Engineer: How does a binder hold a surface that mixes greasy side chains and a strand's backbone hydrogen-bonding groups with loops carrying charged residues? That is the problem posed by the methylmalonic aciduria and homocystinuria type D protein from Cyanophyceae.

The target is: MLIVLQPCDCDLLKRSPIAEAQKDKLRRRFLKLGYAIAVQINRLGYAAAIFDPRTGLPLLARPGKLRLDDVAIVQATLGYRTTCSHGCSIVLHPTWGRAVYPSTLVSSAEPALVEQILREIAE

The starting minibinder, of 67 residues, is: MSKKEVIKIPFLPSKDGIPYAILTLEKNGKSKGDLIFIIEDGKPKLYFYDDEKESYKEVKVIAIELK

Modelled complex:
């Protein structure tokens, strides 16, 4: 499981047009990166799924009955605090505070292979 | 229980560590395996069942920060 954390220009607890535009920008950035990673994972014979941060539904796999909650994943796996307002949960990042956008990719590949792919894509 | 901030488990809790398939990974409409979450000691454990290898492996977590 690869968790991708992106800093934001604003507090994501607010439901402003600026916050929504930031979430859409960071979602598109994640999907571009995640797709590139998933293609390389698939070429090496492993499975991958990219979870759409808006819906919690997988893009490269058949959805089950459950939606993935990126905020809950970060809390359960990384131990970061979360906060909630008006039914929306957000991550409290230790450095970025509420200005963090979490997203998730899952794969059958080993962590070291995923890290190598990340280094190659960054080039 | 919508009145309080609660730590959301990302998936419906399975009873007593029973495996619970939540996602089938496919390529070209062909199943490649299942992603399985179970609750152990109040924490989710993630496994992948590989259909070709017919075996389970624990899925490890890595995190990156994009700036």
């Amino acid at each position: 499981m690869l968790i991708v954390l992106q800093p934001c220009d604003c507090d994501l607890l607010k439901r402003s047009p600026i916050a929504e535009a930031q979430k859409d920008k960071l979602r598109r950035r994640f999907l571009k990166l995640g797709y590139a990673i998933a293609v390389q994972i698939n070429r090496l014979g492993y499975a991958a799924a990219i979870f759409d941060p808006r819906t919690g539904l997988p893009l490269l796999a058949r959805p089950g009955k459950l939606r993935l909650d990126d905020v809950a994943i970060v809390q359960a796996t990384l131990g970061y605090r979360t906060t909630c307002s008006h039914g929306c949960s957000i991550v409290l990042h230790p450095t970025w505070g509420r200005a963090v956008y979490p997203s998730t990719l899952v794969s059958s590949a080993e962590p070291a292979l995923v890290e190598q792919i990340l280094r190659e894509i960054a080039e | 229980m919508s009145k309080k901030e609660v730590i959301k488990i990302p998936f419906l809790p399975s009873k007593d560590g029973i495996p619970y398939a939540i996602l089938t990974l496919e390529k070209n409409g062909k199943s490649k395996g299942d992603l399985i979450f179970i609750i152990e000691d109040g924490k989710p454990k993630l496994y992948f069942y590989d259909d070709e290898k017919e075996s389970y492996k624990e899925v490890k977590v890595i995190a990156i920060e994009l700036k």

Analyst: Every structure and outcome here is computed, with no measurement behind it. At the start, binder residues 60 to 66 pair backbone to backbone with target M1, I3 and L5, while binder I62, I64 and L66 rest against largely nonpolar side chains. The binder's first strand meets another patch, around target A47, F51 and R62.

Engineer: What happens to predicted affinity when T24Q is introduced into the binder?

Analyst: It holds steady in the model. Threonine and glutamine at this first-strand position both only graze target R62, so the longer polar side chain seems to add little. The starting sequence remains the working design.

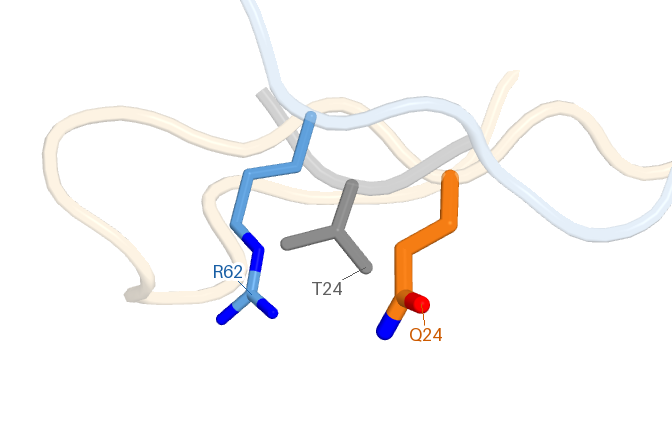
T24Q beside target R62, with the old side chain gray, the new one orange and target residues blue. Here and below, any dashes link polar atoms that lie close in one sampled model; only those that persist from model to model count as bonds in the text.

Engineer: Is the I7M+L25F variant expected to bind worse?

Analyst: No, about equally, so neither replacement is kept. Methionine in the binder's helix reaches target L66, where isoleucine has no lasting contact. Phenylalanine in the first strand retains target A47 and A49 and adds A48 and A61, but the wider contact brings no predicted gain.

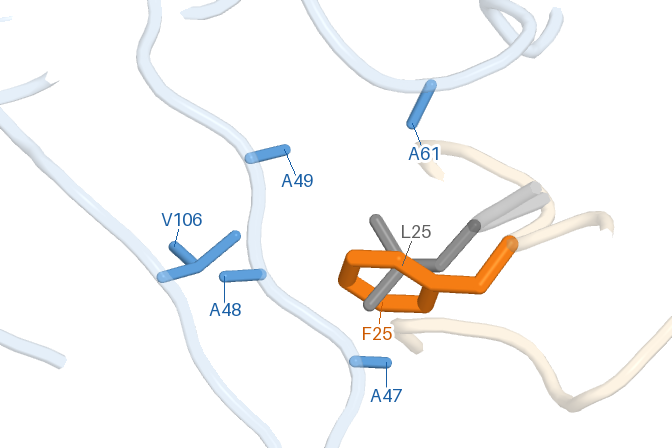
L25F among target A47, A48, A49, A61 and V106.

Engineer: Would K8P+E26D make the binder better?

Analyst: Probably not; it looks unchanged and is set aside. Proline removes the loop lysine's glancing contacts, and the shorter aspartate loses the salt bridge to target R62. The binder shifts, bringing its Y20 onto target L66 and its L23 onto target V106, which may offset the losses.

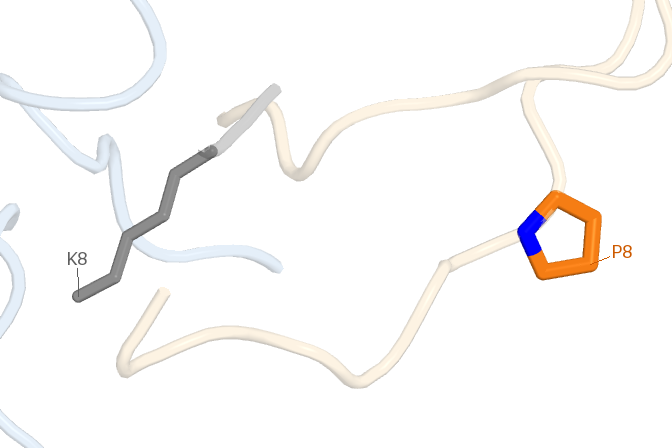
K8P, with the old binder laid onto the new pose and no target residue near enough to draw.

Engineer: Does I7T+L23W show enhanced predicted affinity over the working design?

Analyst: No, comparable, and it is not adopted. Neither residue at binder position 7 holds a contact. In the first strand, tryptophan lies against target F51 as leucine does, finding no new partner for its large ring.

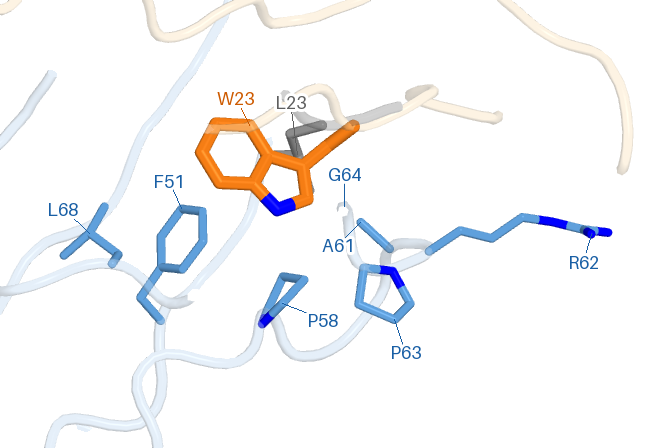
L23W near target F51, P58, A61 to G64 and L68.

Engineer: Is L23A+E26I a predicted improvement for binding?

Analyst: Yes, an improvement, and it becomes the working design. Alanine touches target P58 instead of F51, while isoleucine leans on target R62 without the salt bridge. Binder A21 and I22 gain backbone hydrogen bonds to target K65 and G64. Perhaps the strand settles better against that loop, though neither replacement can take the credit alone.

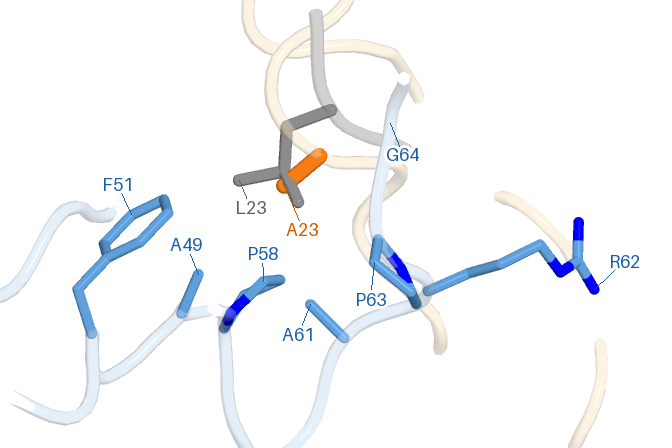
L23A near target A49, F51, P58 and A61 to G64.

Engineer: What happens to modelled affinity with E65F+L66W?

Analyst: It is predicted to fall, so both are dropped. In the binder's last strand, phenylalanine adds packing on target L5 and P7 but cannot make glutamate's hydrogen bond to H93. Tryptophan next door has the same partners as leucine. Binder A21 also loses its bond to target K65. Lost hydrogen bonds or crowding could be responsible.

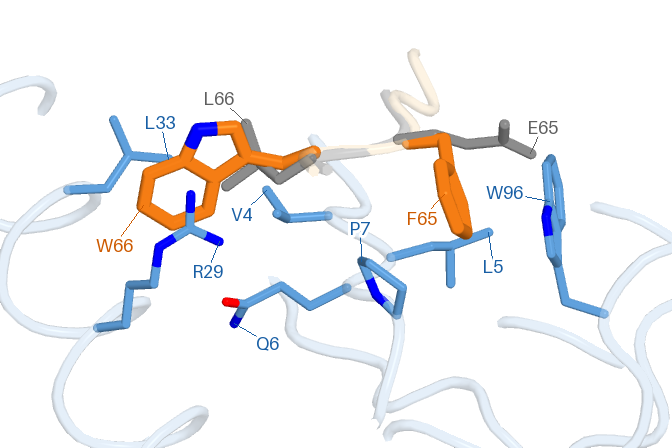
E65F+L66W with target V4 to P7, R29, L33 and W96.

Engineer: Is I9Q+I22L predicted to bind worse?

Analyst: No, better, and both are carried forward. Leucine keeps the backbone bond to target G64 and the packing on target F51 and L66, and also reaches L68. Binder loop position 9 merely brushes the target before and after. Leucine's shape may suit this hydrophobic cluster, although the variant does not isolate it.

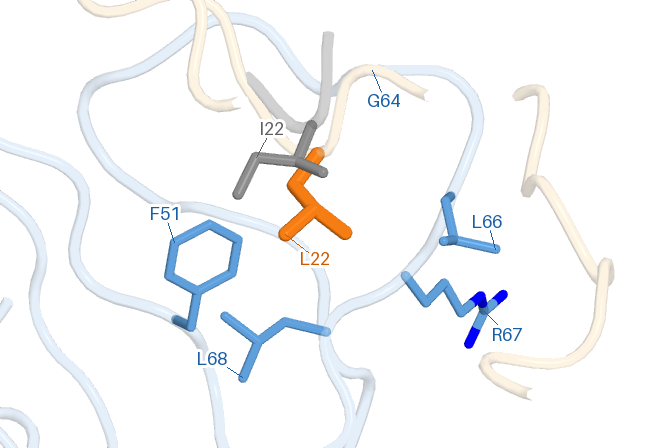
I22L with target F51, G64, L66, R67 and L68.

Engineer: Would A21L+K67Q make a better binder?

Analyst: Probably, yes, according to the prediction, and both join the working design. Leucine adds packing on target G64 and keeps the backbone bond to K65, though not the one to target L66. A glycine leaves room for a neighbor's side chain, which may help. At the binder's tip, the backbone bonds to target R29 with either lysine or glutamine.

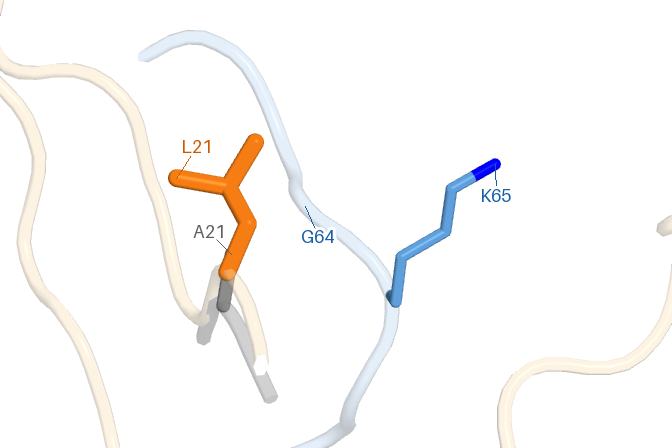
A21L beside target G64 and K65.

Engineer: Does T24Y+K60I enhance computed affinity?

Analyst: No, it is greatly diminished, and the variant is discarded. Threonine packs against target R62 and pairs with its backbone, whereas tyrosine only skims G64. Neighboring binder A23 and L25 lose contacts too. Loop position 60 keeps its backbone bond to target M1 and its contact with P111, so a disturbed first strand is the likelier cause.

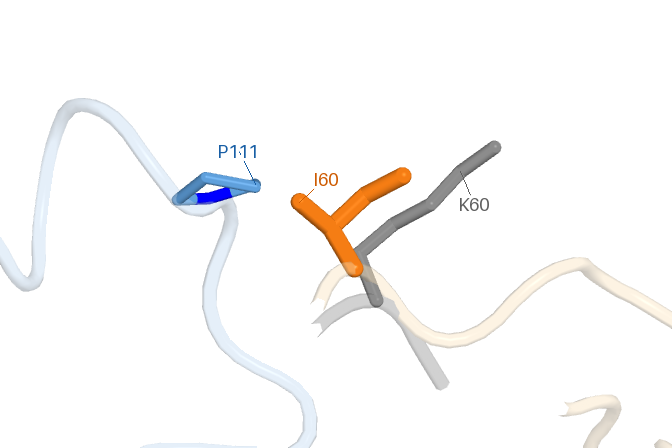
K60I beside target P111.

Engineer: Is K27L an improvement over the working design?

Analyst: Yes, a predicted improvement, and it is kept. Both side chains at this first-strand position lie against target N42 and G45, so the contacts do not explain the gain. Possibly an uncharged side chain is easier to shield from water there.

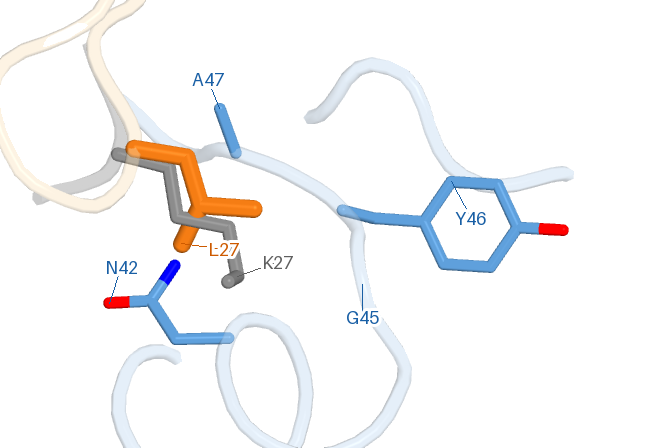
K27L with target N42, G45, Y46 and A47.

Engineer: What does I7H+V61S do to predicted affinity?

Analyst: It holds steady, and the working design stays. Histidine in the helix comes just within reach of target K65. In the last strand, serine keeps target M1 but gives up valine's contacts with I3 and T77. Binder A63 picks up target I3, which may compensate.

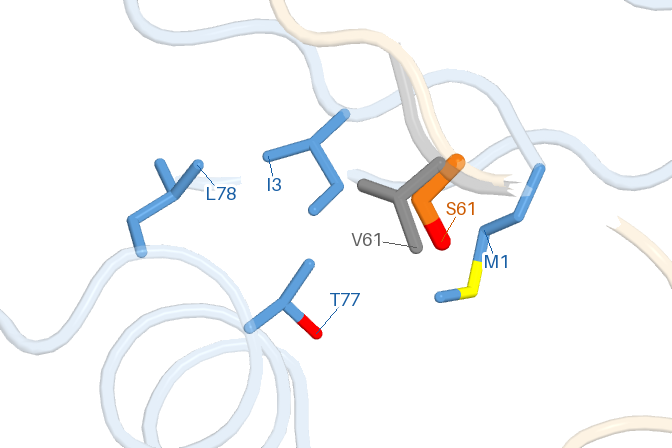
V61S with target M1, I3, T77 and L78.

Engineer: Is L22E+K60A expected to bind worse?

Analyst: Yes, worse, so it is rejected. Glutamate retains the backbone bond to target G64 but loses leucine's packing on target F51, L66 and L68. Alanine preserves lysine's contacts with target M1 and P111. That suggests the cost lies in placing a charge beside the hydrophobic cluster.

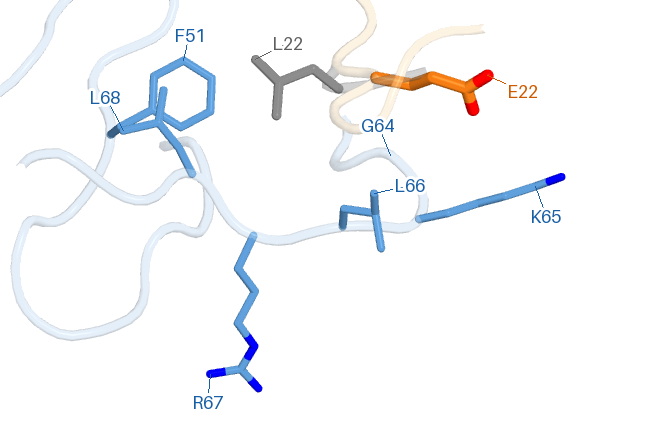
L22E with target F51 and G64 to L68.

Engineer: Would L27F improve the binder?

Analyst: Probably not; it looks worse in the model, and leucine stays. The ring keeps target N42 and G45 and adds Y46 and A47. Meanwhile binder L25 loses target A48, binder L46 loses V106, and binder K57 loses its hydrogen bond to S108. Accommodating the ring may pull other parts out of place.

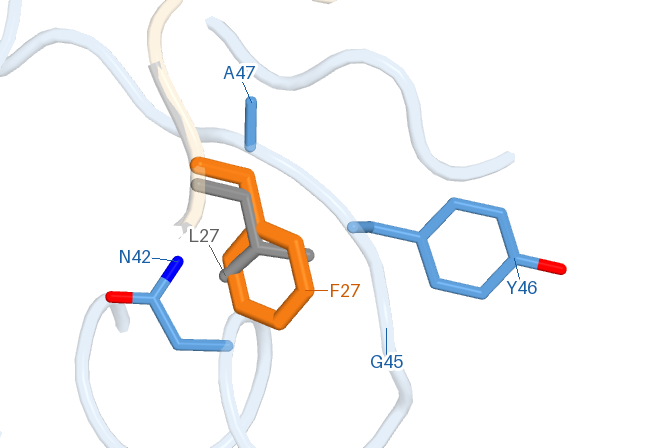
L27F with target N42, G45, Y46 and A47.

Engineer: Does I62L show enhanced modelled affinity?

Analyst: No, comparable, so isoleucine remains. Either isomer in the last strand bonds to the backbone of target M1 and I3 and nestles against L2, V114 and E115. This spot seems indifferent to where the side chain branches.

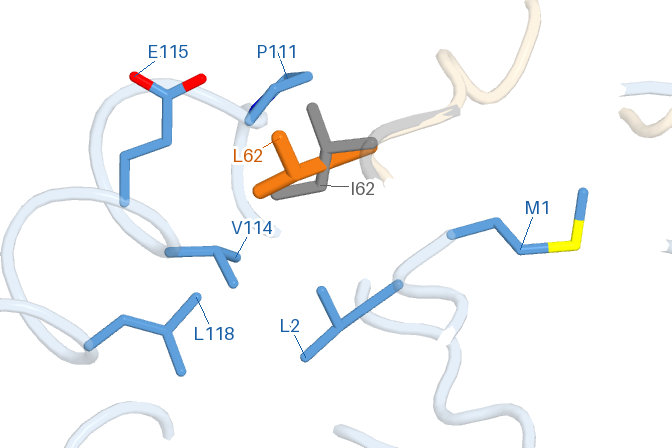
I62L with target M1, L2, P111, V114, E115 and L118.

Engineer: Is L21F+L46Y an improvement in predicted binding?

Analyst: No, it's on par and is not taken up. Phenylalanine trades packing on target G64 for a backbone bond to target L66. Tyrosine, in the binder's third strand, keeps target M1 and swaps V106 for I73. The exchanges appear to cancel.

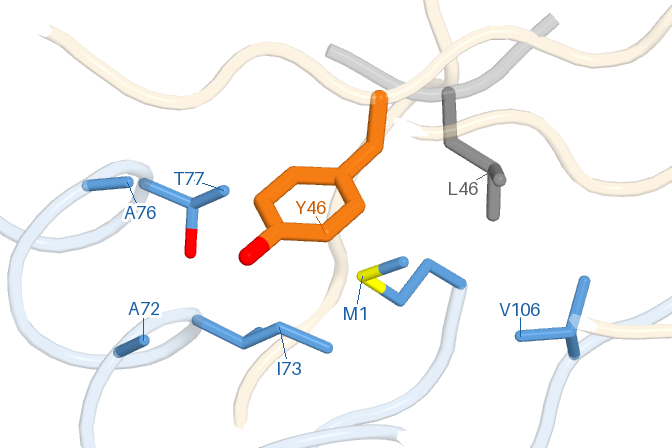
L46Y with target M1, A72, I73, A76, T77 and V106.

Engineer: What happens to computed affinity with L25V+L66F?

Analyst: It is predicted to fall sharply, and both leucines stay. The shorter valine holds only target A47, losing A48, A49 and S108, and binder T24 and L27 also shed contacts. Phenylalanine keeps leucine's partners, target V4, Q6, R29 and L33. Looser first-strand packing is a plausible cause, but the ring may contribute, since the variant with tryptophan there also fares worse.

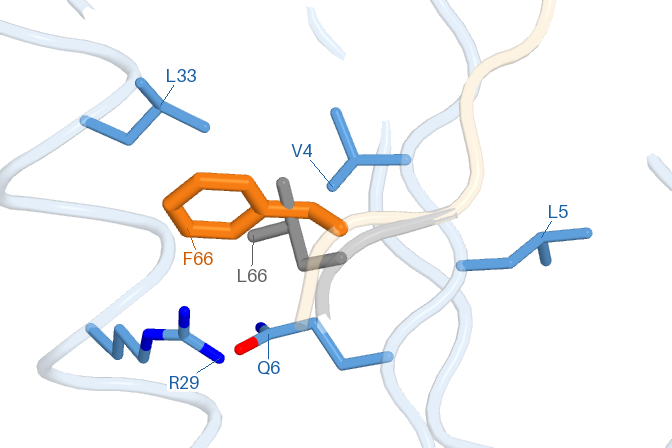
L66F with target V4, L5, Q6, R29 and L33.

Engineer: Is Q67S predicted to bind worse?

Analyst: No, about equally, and glutamine is retained. The binder's terminal residue bonds to target R29 through its backbone, which presumably explains why lysine, glutamine and serine all make that contact.

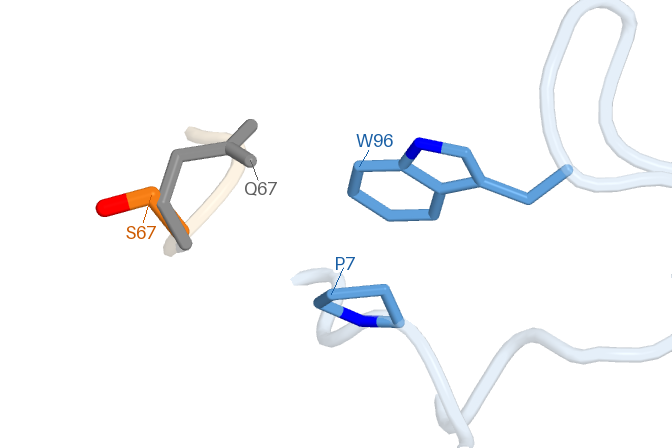
Q67S near target P7 and W96.

Engineer: Would L22Y+P44L make the binder better?

Analyst: Probably not; it looks worse in the prediction and is left behind. Tyrosine keeps leucine's partners and adds target R67 and I73. Position 44, in the binder's third strand, touches target A76 either way, while binder L46 loses target V106. The ring's bulk or the loss of proline's rigidity could be at fault.

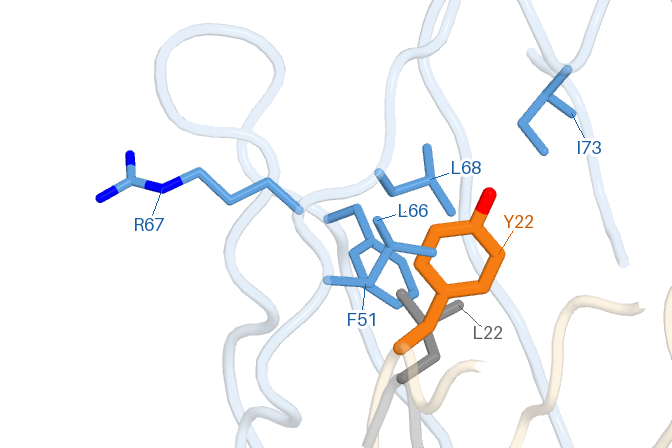
L22Y with target F51, L66, R67, L68 and I73.

Engineer: Which design comes out best overall?

Analyst: The one carrying I9Q+A21L+I22L+L23A+E26I+K27L+K67Q. It is predicted to bind far better than the start, and its interface is modelled with confidence.

Its sequence is: MSKKEVIKQPFLPSKDGIPYLLATLILNGKSKGDLIFIIEDGKPKLYFYDDEKESYKEVKVIAIELQ

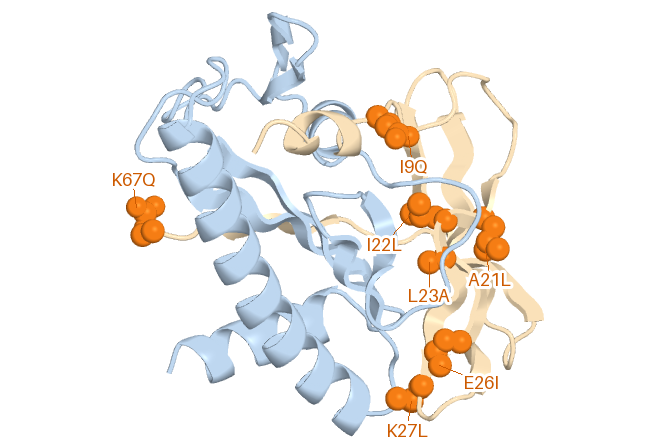
The whole final complex, with the target pale blue, the binder pale orange and side chains that differ from the start as orange spheres.

Engineer: So what does this target want from a binder?

Analyst: The predictions favor backbone pairing in two places, each supported by nonpolar packing. Binder positions 60, 62, 64 and 66 pair with target M1, I3 and L5, with isoleucine or leucine at 62, isoleucine at 64 and leucine at 66, while binder E65 bonds to target H93. Binder positions 21, 22 and 24 pair with the target loop at K65, G64 and R62.

Along that first strand, they favor leucine at 22 for target F51, L66 and L68, at 25 for the alanine patch, and at 27 for target N42 and G45. Binder L21, a small A23, T24 and I26 complete the strand. Of the gains, only that at 27 is traced to a single replacement.

They disfavor phenylalanine at binder position 27. With less certainty, because the replacements come in pairs, they also disfavor glutamate or tyrosine at 22, tyrosine at 24, valine at 25 and aromatic rings at 65 and 66. Extra contacts from a large ring bring no predicted advantage in these variants; the favored binder uses mostly medium-sized aliphatic side chains and keeps both stretches of backbone paired.